# Minibinder Recognition of the Connector Protein YcgZ

Target, the two-component-system connector protein YcgZ: MKQRIGVEGKQLNDERTASSEDVQAVIGRVVSSLIIAGKPIYLQEIAAMLMHQANEATDPGLKKHCLEALRLIADKMN

Starting design, a 90-residue minibinder: NKKREPYSPEGLASLRRIGIRNQGDTIIVLQMYSKDNDPDDAFLIETEYDEDGDEISRVEYDSKEVKEAVNSDDPFLRRFAKMMMEELEQ

Both the structures and the binding effects described here are computed, not measured, and could be wrong.

## 1. I20V/N22F

The parent sequence, meaning the best design so far, is here the starting design. Trial 1 introduces I20V/N22F on strand 1 of the binder, and the pair is computed to be unfavorable. In the parent sequence, I20 packs against the target's L70 and A74 and its backbone hydrogen-bonds to N78, while the N22 side chain makes two hydrogen bonds to R71, one of them to the backbone. V20 keeps only A74. F22 trades the hydrogen bonds for packing on L70, R71 and A74. The binder also shifts, and the salt bridge from D52 to the target's K64 disappears. A likely reason is that the large ring at position 22 disturbs its surroundings, though the two mutations are not separated. The parent sequence is kept.

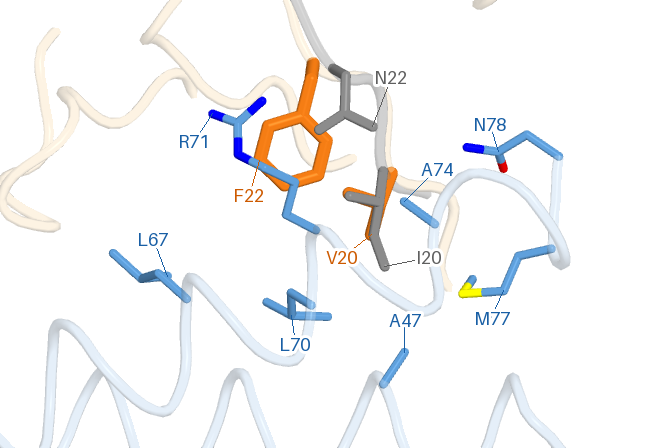
I20V/N22F near the target's L70, R71, A74 and N78, with the old side chains in gray, the new ones in orange and the target's residues in blue. The close-ups each come from a single predicted structure, whose polar contacts are dashed; the discussion ignores those that don't recur across predictions.

## 2. R17Q/N22W/G24Y

This trial combines R17Q and N22W on strand 1 with G24Y in the loop that follows. Predicted binding is reduced, and the starting design remains the parent sequence. R17 only grazes the target's Q44, and Q17 has no lasting contact. W22 gives up the hydrogen bonds to R71 and packs on L70, A74 and M77 instead. The backbone hydrogen bond from G24 to R71 is lost with Y24. The binder settles in a different pose, perhaps because the bulky tryptophan does not fit the original one, but any of the three mutations could contribute.

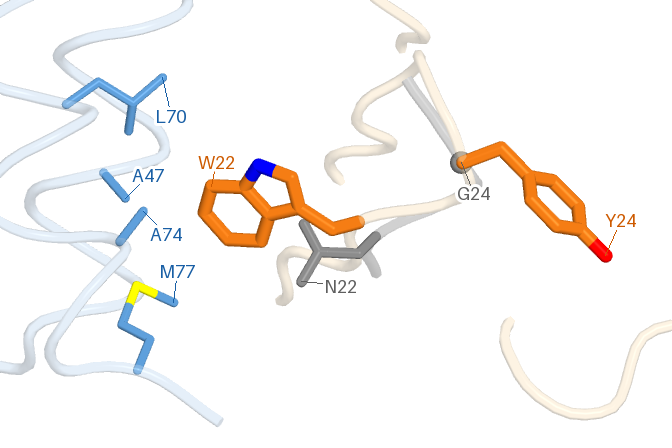
N22W/G24Y near the target's A47, L70, A74 and M77, with the old binder laid onto the new pose.

## 3. L15I/D25I/Y49Q

L15I on strand 1, D25I in a loop and Y49Q on strand 3 are tested together, and the result is a large predicted loss. In the parent sequence, L15 packs on the target's A48, the backbone of D25 hydrogen-bonds to R71, and the Y49 ring lies against M51 and L67. The triple variant has no reliably modelled position on the target, so its new contacts cannot be read. One possible factor is that glutamine is polar and lacks the aromatic ring that covers M51 and L67. The parent sequence does not change.

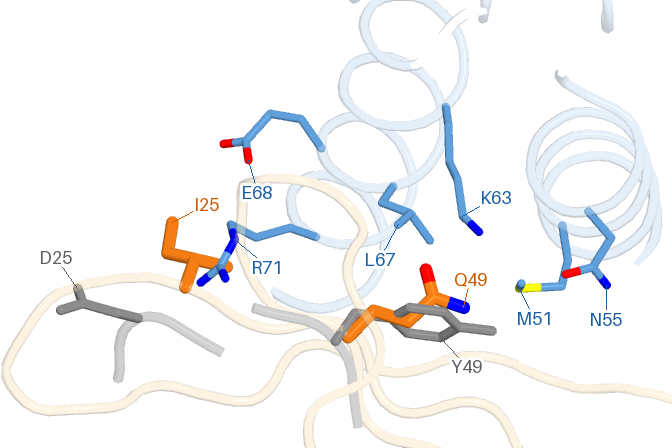
D25I/Y49Q near the target's M51, L67 and R71, with the variant laid onto the earlier design's pose.

## 4. D25E/I27R

Trial 4 pairs D25E, in the loop after strand 1, with I27R on strand 2. The pair is computed to be strongly unfavorable and is not carried forward. I27 packs on the target's L70 and R71 in the parent sequence, and the backbone of D25 hydrogen-bonds to R71. The variant again lacks a dependable predicted pose. D25E preserves the negative charge, whereas I27R puts a positive charge where the parent sequence meets the positively charged R71. Repulsion between the two arginines is a reasonable inference, not an isolated effect.

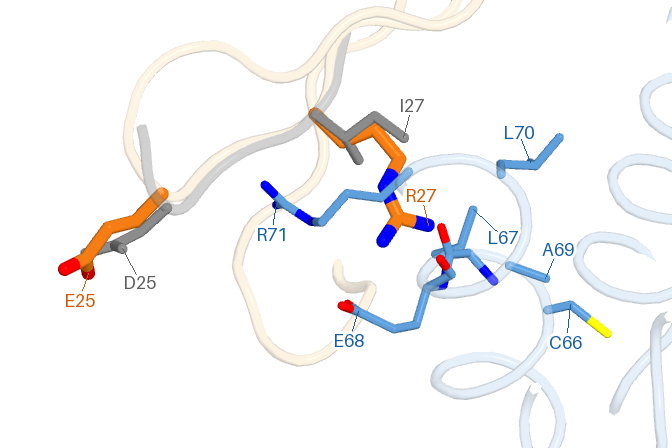
I27R/D25E near the target's L67, L70 and R71, with the variant laid onto the earlier design's pose.

## 5. I18H/V29I

Here I18H on strand 1 is joined by V29I on strand 2. Predicted binding is greatly reduced, so the parent sequence stands. I18 packs on the target's A47 and M51 and forms a backbone hydrogen bond to Q44, and V29 packs on M51. No trustworthy arrangement of the variant is predicted. V29I only enlarges a nonpolar side chain, while I18H places a polar one against a nonpolar patch. That mismatch may explain much of the loss, although the mutations were not tried apart.

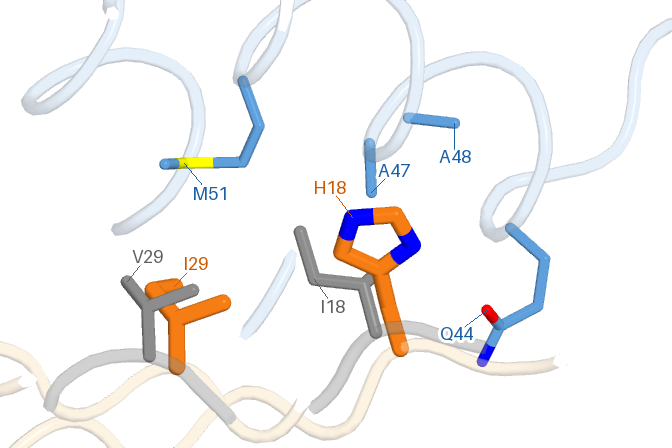
I18H/V29I near the target's Q44, A47, A48 and M51.

## 6. L12S/Y49F

L12S lies in a loop and Y49F on strand 3. Predicted binding is essentially unchanged, and the parent sequence is retained. Neither L12 nor S12 has a steady contact with the target. F49 keeps the packing of Y49 on the target's M51 and L67. Phenylalanine lacks tyrosine's hydroxyl but has the same aromatic ring, which suggests that the ring is the part that matters here.

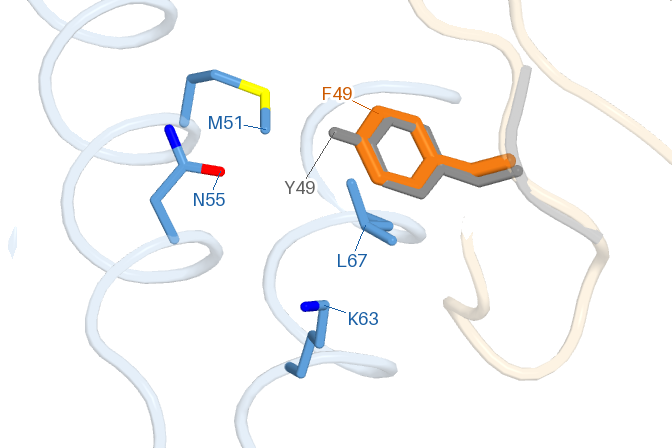
Y49F near the target's M51, N55, K63 and L67.

## 7. N22D/Y49F

Y49F appears again, now with N22D on strand 1, and the pair has no appreciable predicted effect. F49 still packs on the target's M51 and L67. D22 loses both of N22's hydrogen bonds to R71 but keeps packing on that residue and adds a salt bridge to it, as its negative charge allows. Elsewhere, I27 exchanges L70 for L67, and the backbone hydrogen bond from D25 to R71 is lost. The new salt bridge may offset the lost hydrogen bonds. The starting design is still the parent sequence.

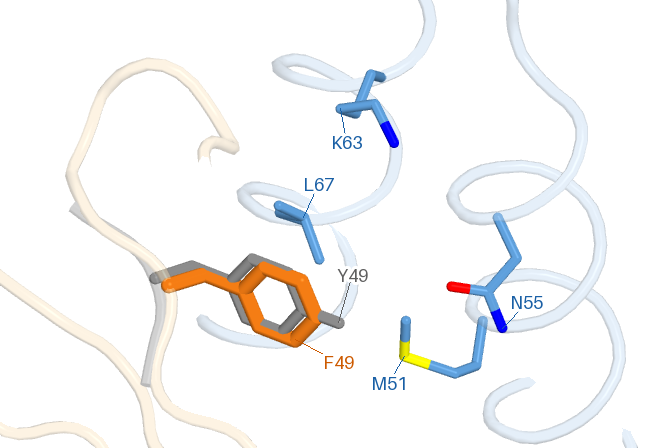
Y49F near the target's M51, N55, K63 and L67.

## 8. N22W/G53Y

Trial 8 places two aromatic residues, N22W on strand 1 and G53Y in the loop after strand 3. It gives a predicted loss, and neither mutation is kept. W22 still packs on the target's R71 but without the hydrogen bonds of N22. Y53 gains packing on K64 and L67, where G53 makes only slight contact. The pose shifts, I27 loses its packing on L70 and R71, and D25 loses its hydrogen bond to R71. The added bulk may cost more contacts than it brings, but its two sources cannot be told apart.

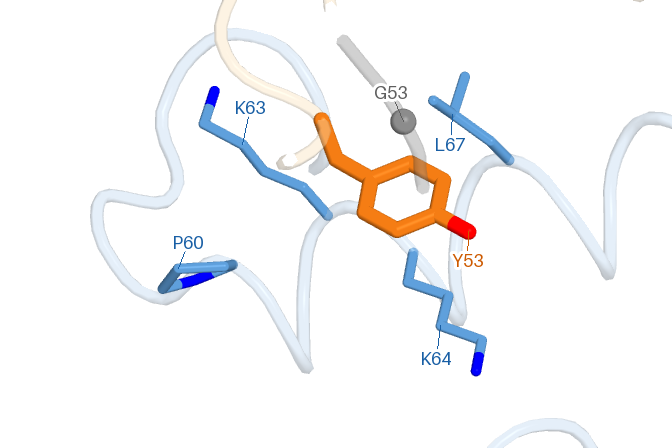
G53Y near the target's P60, K63, K64 and L67.

## 9. I20V/E51L

I20V on strand 1 is combined with E51L in the loop after strand 3. Predicted binding is about the same, and the parent sequence stays in place. V20 retains packing on the target's L70 and A74 and the backbone hydrogen bond to N78, and it also reaches M77. L51 makes only light contact with K64, E68 and R71. I18 gains packing on A48, but N22 and D25 each lose a hydrogen bond to R71, and I27 loses L70. These gains and losses may roughly cancel.

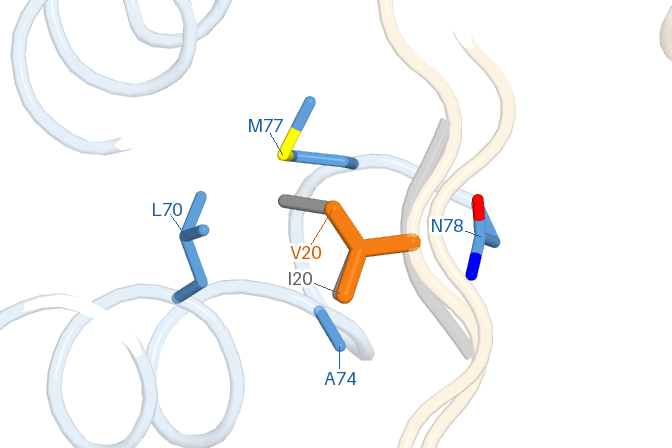
I20V near the target's L70, A74, M77 and N78, with the old binder laid onto the new pose.

## 10. I20V/N22D/G53A

Two strand 1 mutations, I20V and N22D, are joined by G53A in a loop. The set is computed to be neutral, leaving the parent sequence as it was. V20 keeps the target's L70 and A74 but not the hydrogen bond to N78. D22 forms a salt bridge with R71, and A53 packs on K63, K64 and L67. Against this, D25 loses its hydrogen bond to R71, I27 loses L70, and the salt bridge between D52 and K64 breaks. One salt bridge may simply replace another.

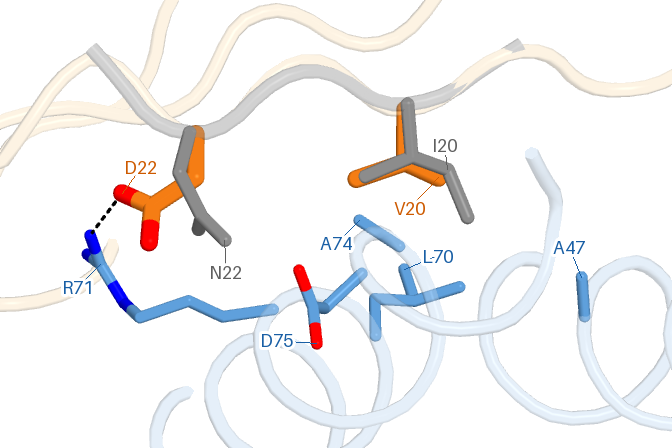
I20V/N22D near the target's L70, R71 and A74.

## 11. Y7N/D25N/Y49S

Y7N and D25N are loop mutations, and Y49S is on strand 3. Together they bring a predicted loss, and the parent sequence is unchanged. Y7 packs on the target's N55, while N7 touches H52, N55 and E56 only lightly. N25 preserves the backbone hydrogen bond to R71. S49 loses M51 and merely brushes L67. Serine is small and polar, so it probably covers these nonpolar residues poorly, though the share due to Y7N is unknown.

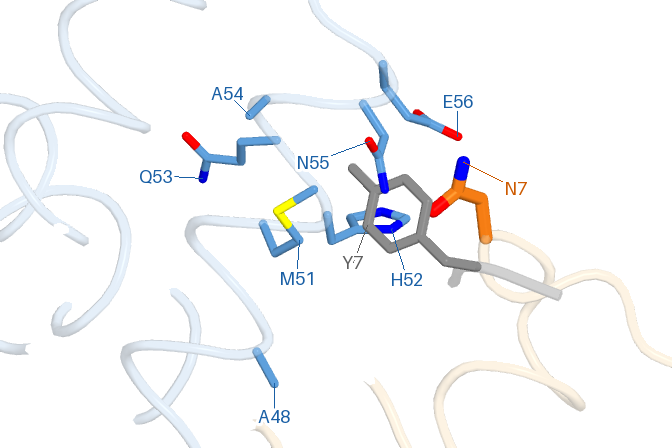
Y7N near the target's M51, H52, N55 and E56.

## 12. Y7F/I20A/I27V

This trial makes three side chains smaller: Y7F in a loop, I20A on strand 1 and I27V on strand 2. Predicted binding is nonetheless unchanged, and the set is not adopted. F7 packs on the target's M51, H52 and N55. A20 still reaches L70 and A74 but loses the hydrogen bond to N78, and V27 keeps R71 but not L70. I18 gains M77. All three replacements are nonpolar, which may be why the interface tolerates them.

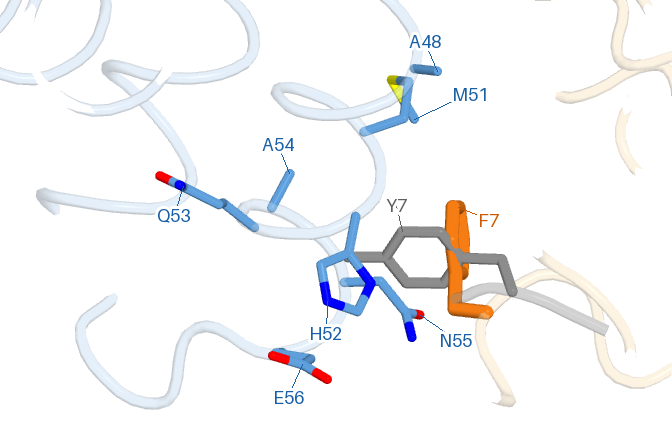
Y7F near the target's M51, H52 and N55.

## 13. N22V/I27L/Q31E

N22V on strand 1 is tested with I27L and Q31E on strand 2. The result is a large predicted gain, and all three mutations are carried forward into a new parent sequence. V22 loses the hydrogen bonds of N22 but still packs on the target's R71. L27 exchanges L70 for L67 while keeping R71. E31 stays packed on M51 and adds a hydrogen bond to N55, and I18 gains A48. The new polar contact to N55 may help, but the contacts do not show how the gain divides among the three.

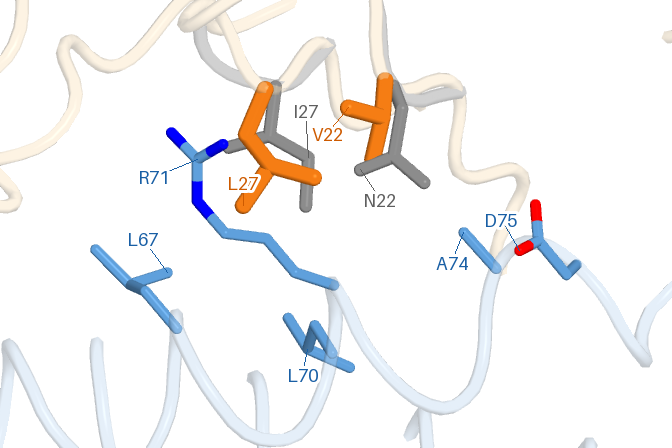
I27L/N22V near the target's L67, L70, R71 and A74.

## 14. L15Y/R17T/T26W

Working from the new parent sequence, this trial combines L15Y and R17T on strand 1 with T26W on strand 2. It is computed to be strongly unfavorable, and the parent sequence is kept. L15 packs on the target's A48, but Y15 has no steady contact. T17 still grazes Q44, as R17 does, and W26 touches R71 no more firmly than T26. R16 gains packing on H52. The large ring of Y15 may be a poor substitute for leucine beside the small A48, with T26W a possible contributor.

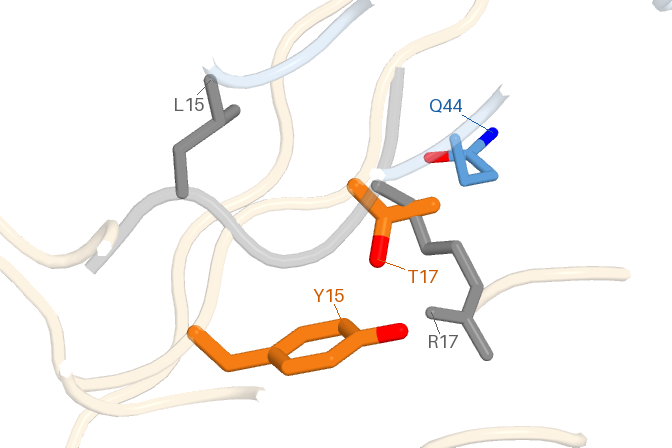
L15Y/R17T near the target's Q44, with the old binder laid onto the new pose.

## 15. L27A/D50F/D52N

L27A on strand 2 is grouped with two loop mutations, D50F and D52N. Predicted binding falls sharply, and none of the three is retained. In the parent sequence, L27 packs on the target's L67 and R71, the backbone of D50 hydrogen-bonds to R71, and D52 forms a salt bridge with K64. The variant's position on the target cannot be modelled with confidence. Alanine probably leaves too little nonpolar surface at position 27, but the other two mutations may matter as much.

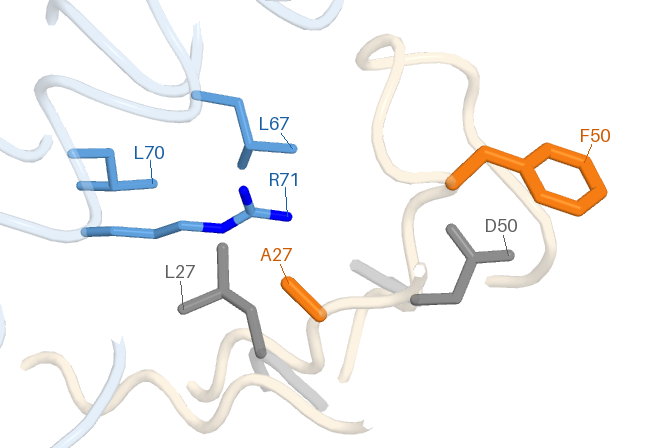
L27A/D50F near the target's L67, L70 and R71.

## 16. R17T/I18R/G53Y

Trial 16 places R17T and I18R side by side on strand 1 and adds G53Y in a loop. The outcome is a large predicted loss, so the parent sequence holds. I18 packs on the target's A47, A48 and M51, with a backbone hydrogen bond to Q44, whereas R18 only skims Q44. Y53 gains packing on K64, L67, E68 and R71, and D54 forms a salt bridge with K64 as that of D52 is lost. L15 also leaves A48. A charged side chain suits this nonpolar patch badly, which is the likeliest reason, if not the only one.

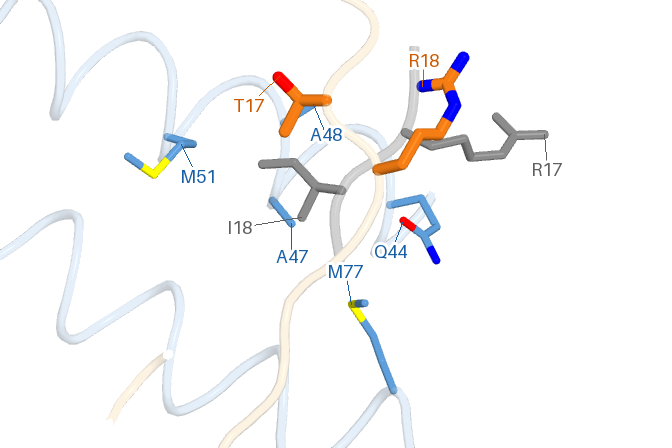
I18R/R17T near the target's Q44, A47, A48 and M51.

## 17. Y7Q/L15M/D52L

Y7Q and D52L are in loops, and L15M is on strand 1. The three together leave predicted binding level with the parent sequence, which is kept. Y7 makes only slight contact with the target's H52 in this parent sequence, and Q7 makes none that lasts. M15 keeps A48 and adds M51. L52 cannot form the salt bridge of D52 and just touches K64. The extra nonpolar packing by M15 may compensate for that loss.

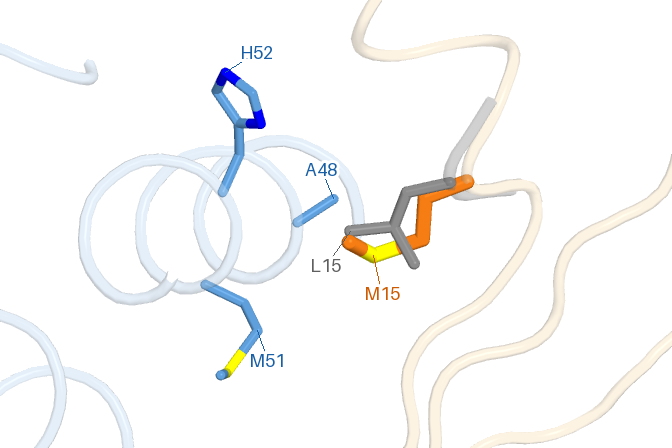
L15M near the target's A48, M51 and H52.

## 18. I20L/E51L

I20L on strand 1 is paired with E51L in the loop after strand 3. The pair gives a clear predicted gain, and both mutations are carried forward. L20 keeps packing on the target's L70, A74 and M77 and adds I73. L51 makes the same light contacts with K64 and R71 as E51, while the backbone of Y49 gains a hydrogen bond to R71. Leucine's added contact with the nonpolar I73 is a plausible source of the gain, but E51L is not ruled out.

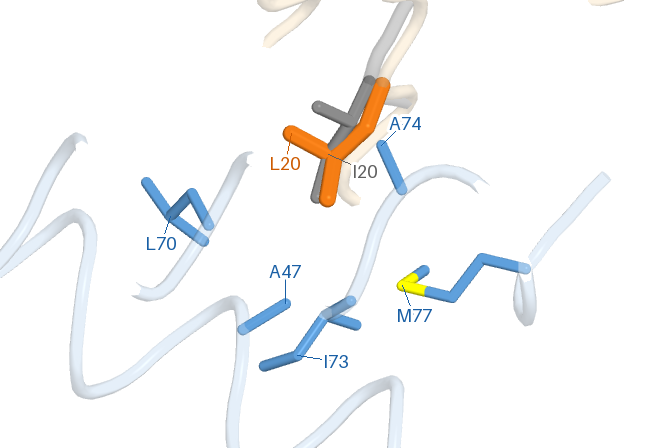
I20L near the target's L70, I73, A74 and M77.

## The final design and what YcgZ wants from a binder

The design from trial 18 is the overall best, with a large predicted gain over the start. It carries I20L, N22V, I27L, Q31E and E51L.

Final design: NKKREPYSPEGLASLRRIGLRVQGDTLIVLEMYSKDNDPDDAFLIETEYDLDGDEISRVEYDSKEVKEAVNSDDPFLRRFAKMMMEELEQ

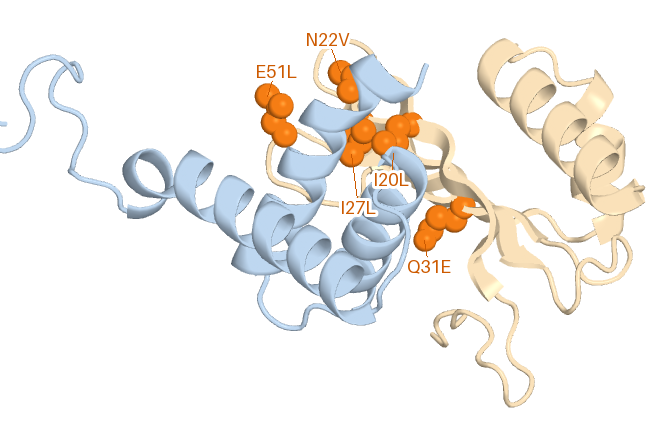
The whole final complex, with the target in pale blue, the binder in pale orange and the side chains that differ from the start as orange spheres.

The predictions favor a nonpolar core on the binder's strands, set against the target's helices. Position 18 should be aliphatic to pack on A47, A48 and M51; both polar or charged replacements there belong to large predicted losses. Position 20 tolerates valine or alanine in some combinations, but leucine, which reaches L70, I73, A74 and M77, appears in the best design. Position 15 suits leucine or methionine beside A48, while tyrosine and even isoleucine occur in sets that fail badly.

Near R71, position 22 favors a compact side chain. Aspartate is tolerated and valine belongs to the best design, whereas phenylalanine and tryptophan occur only in unfavorable sets. Position 27 favors leucine, accepts valine, and is best kept free of arginine and probably alanine. Position 49 needs an aromatic ring over M51 and L67: phenylalanine serves as well as tyrosine, but glutamine and serine accompany losses.

Polar contacts complete the edge of the interface. E31 can hydrogen-bond to N55, and the backbones of D25, Y49 and D50 to R71. The salt bridge from D52 to K64 looks useful but not essential, since D52L is tolerated in one combination. Tyrosine at position 53 is a doubtful choice, because its added contacts come only with predicted losses. Most of these mutations were tested in groups, so each preference is a guide to the next design, not a settled rule.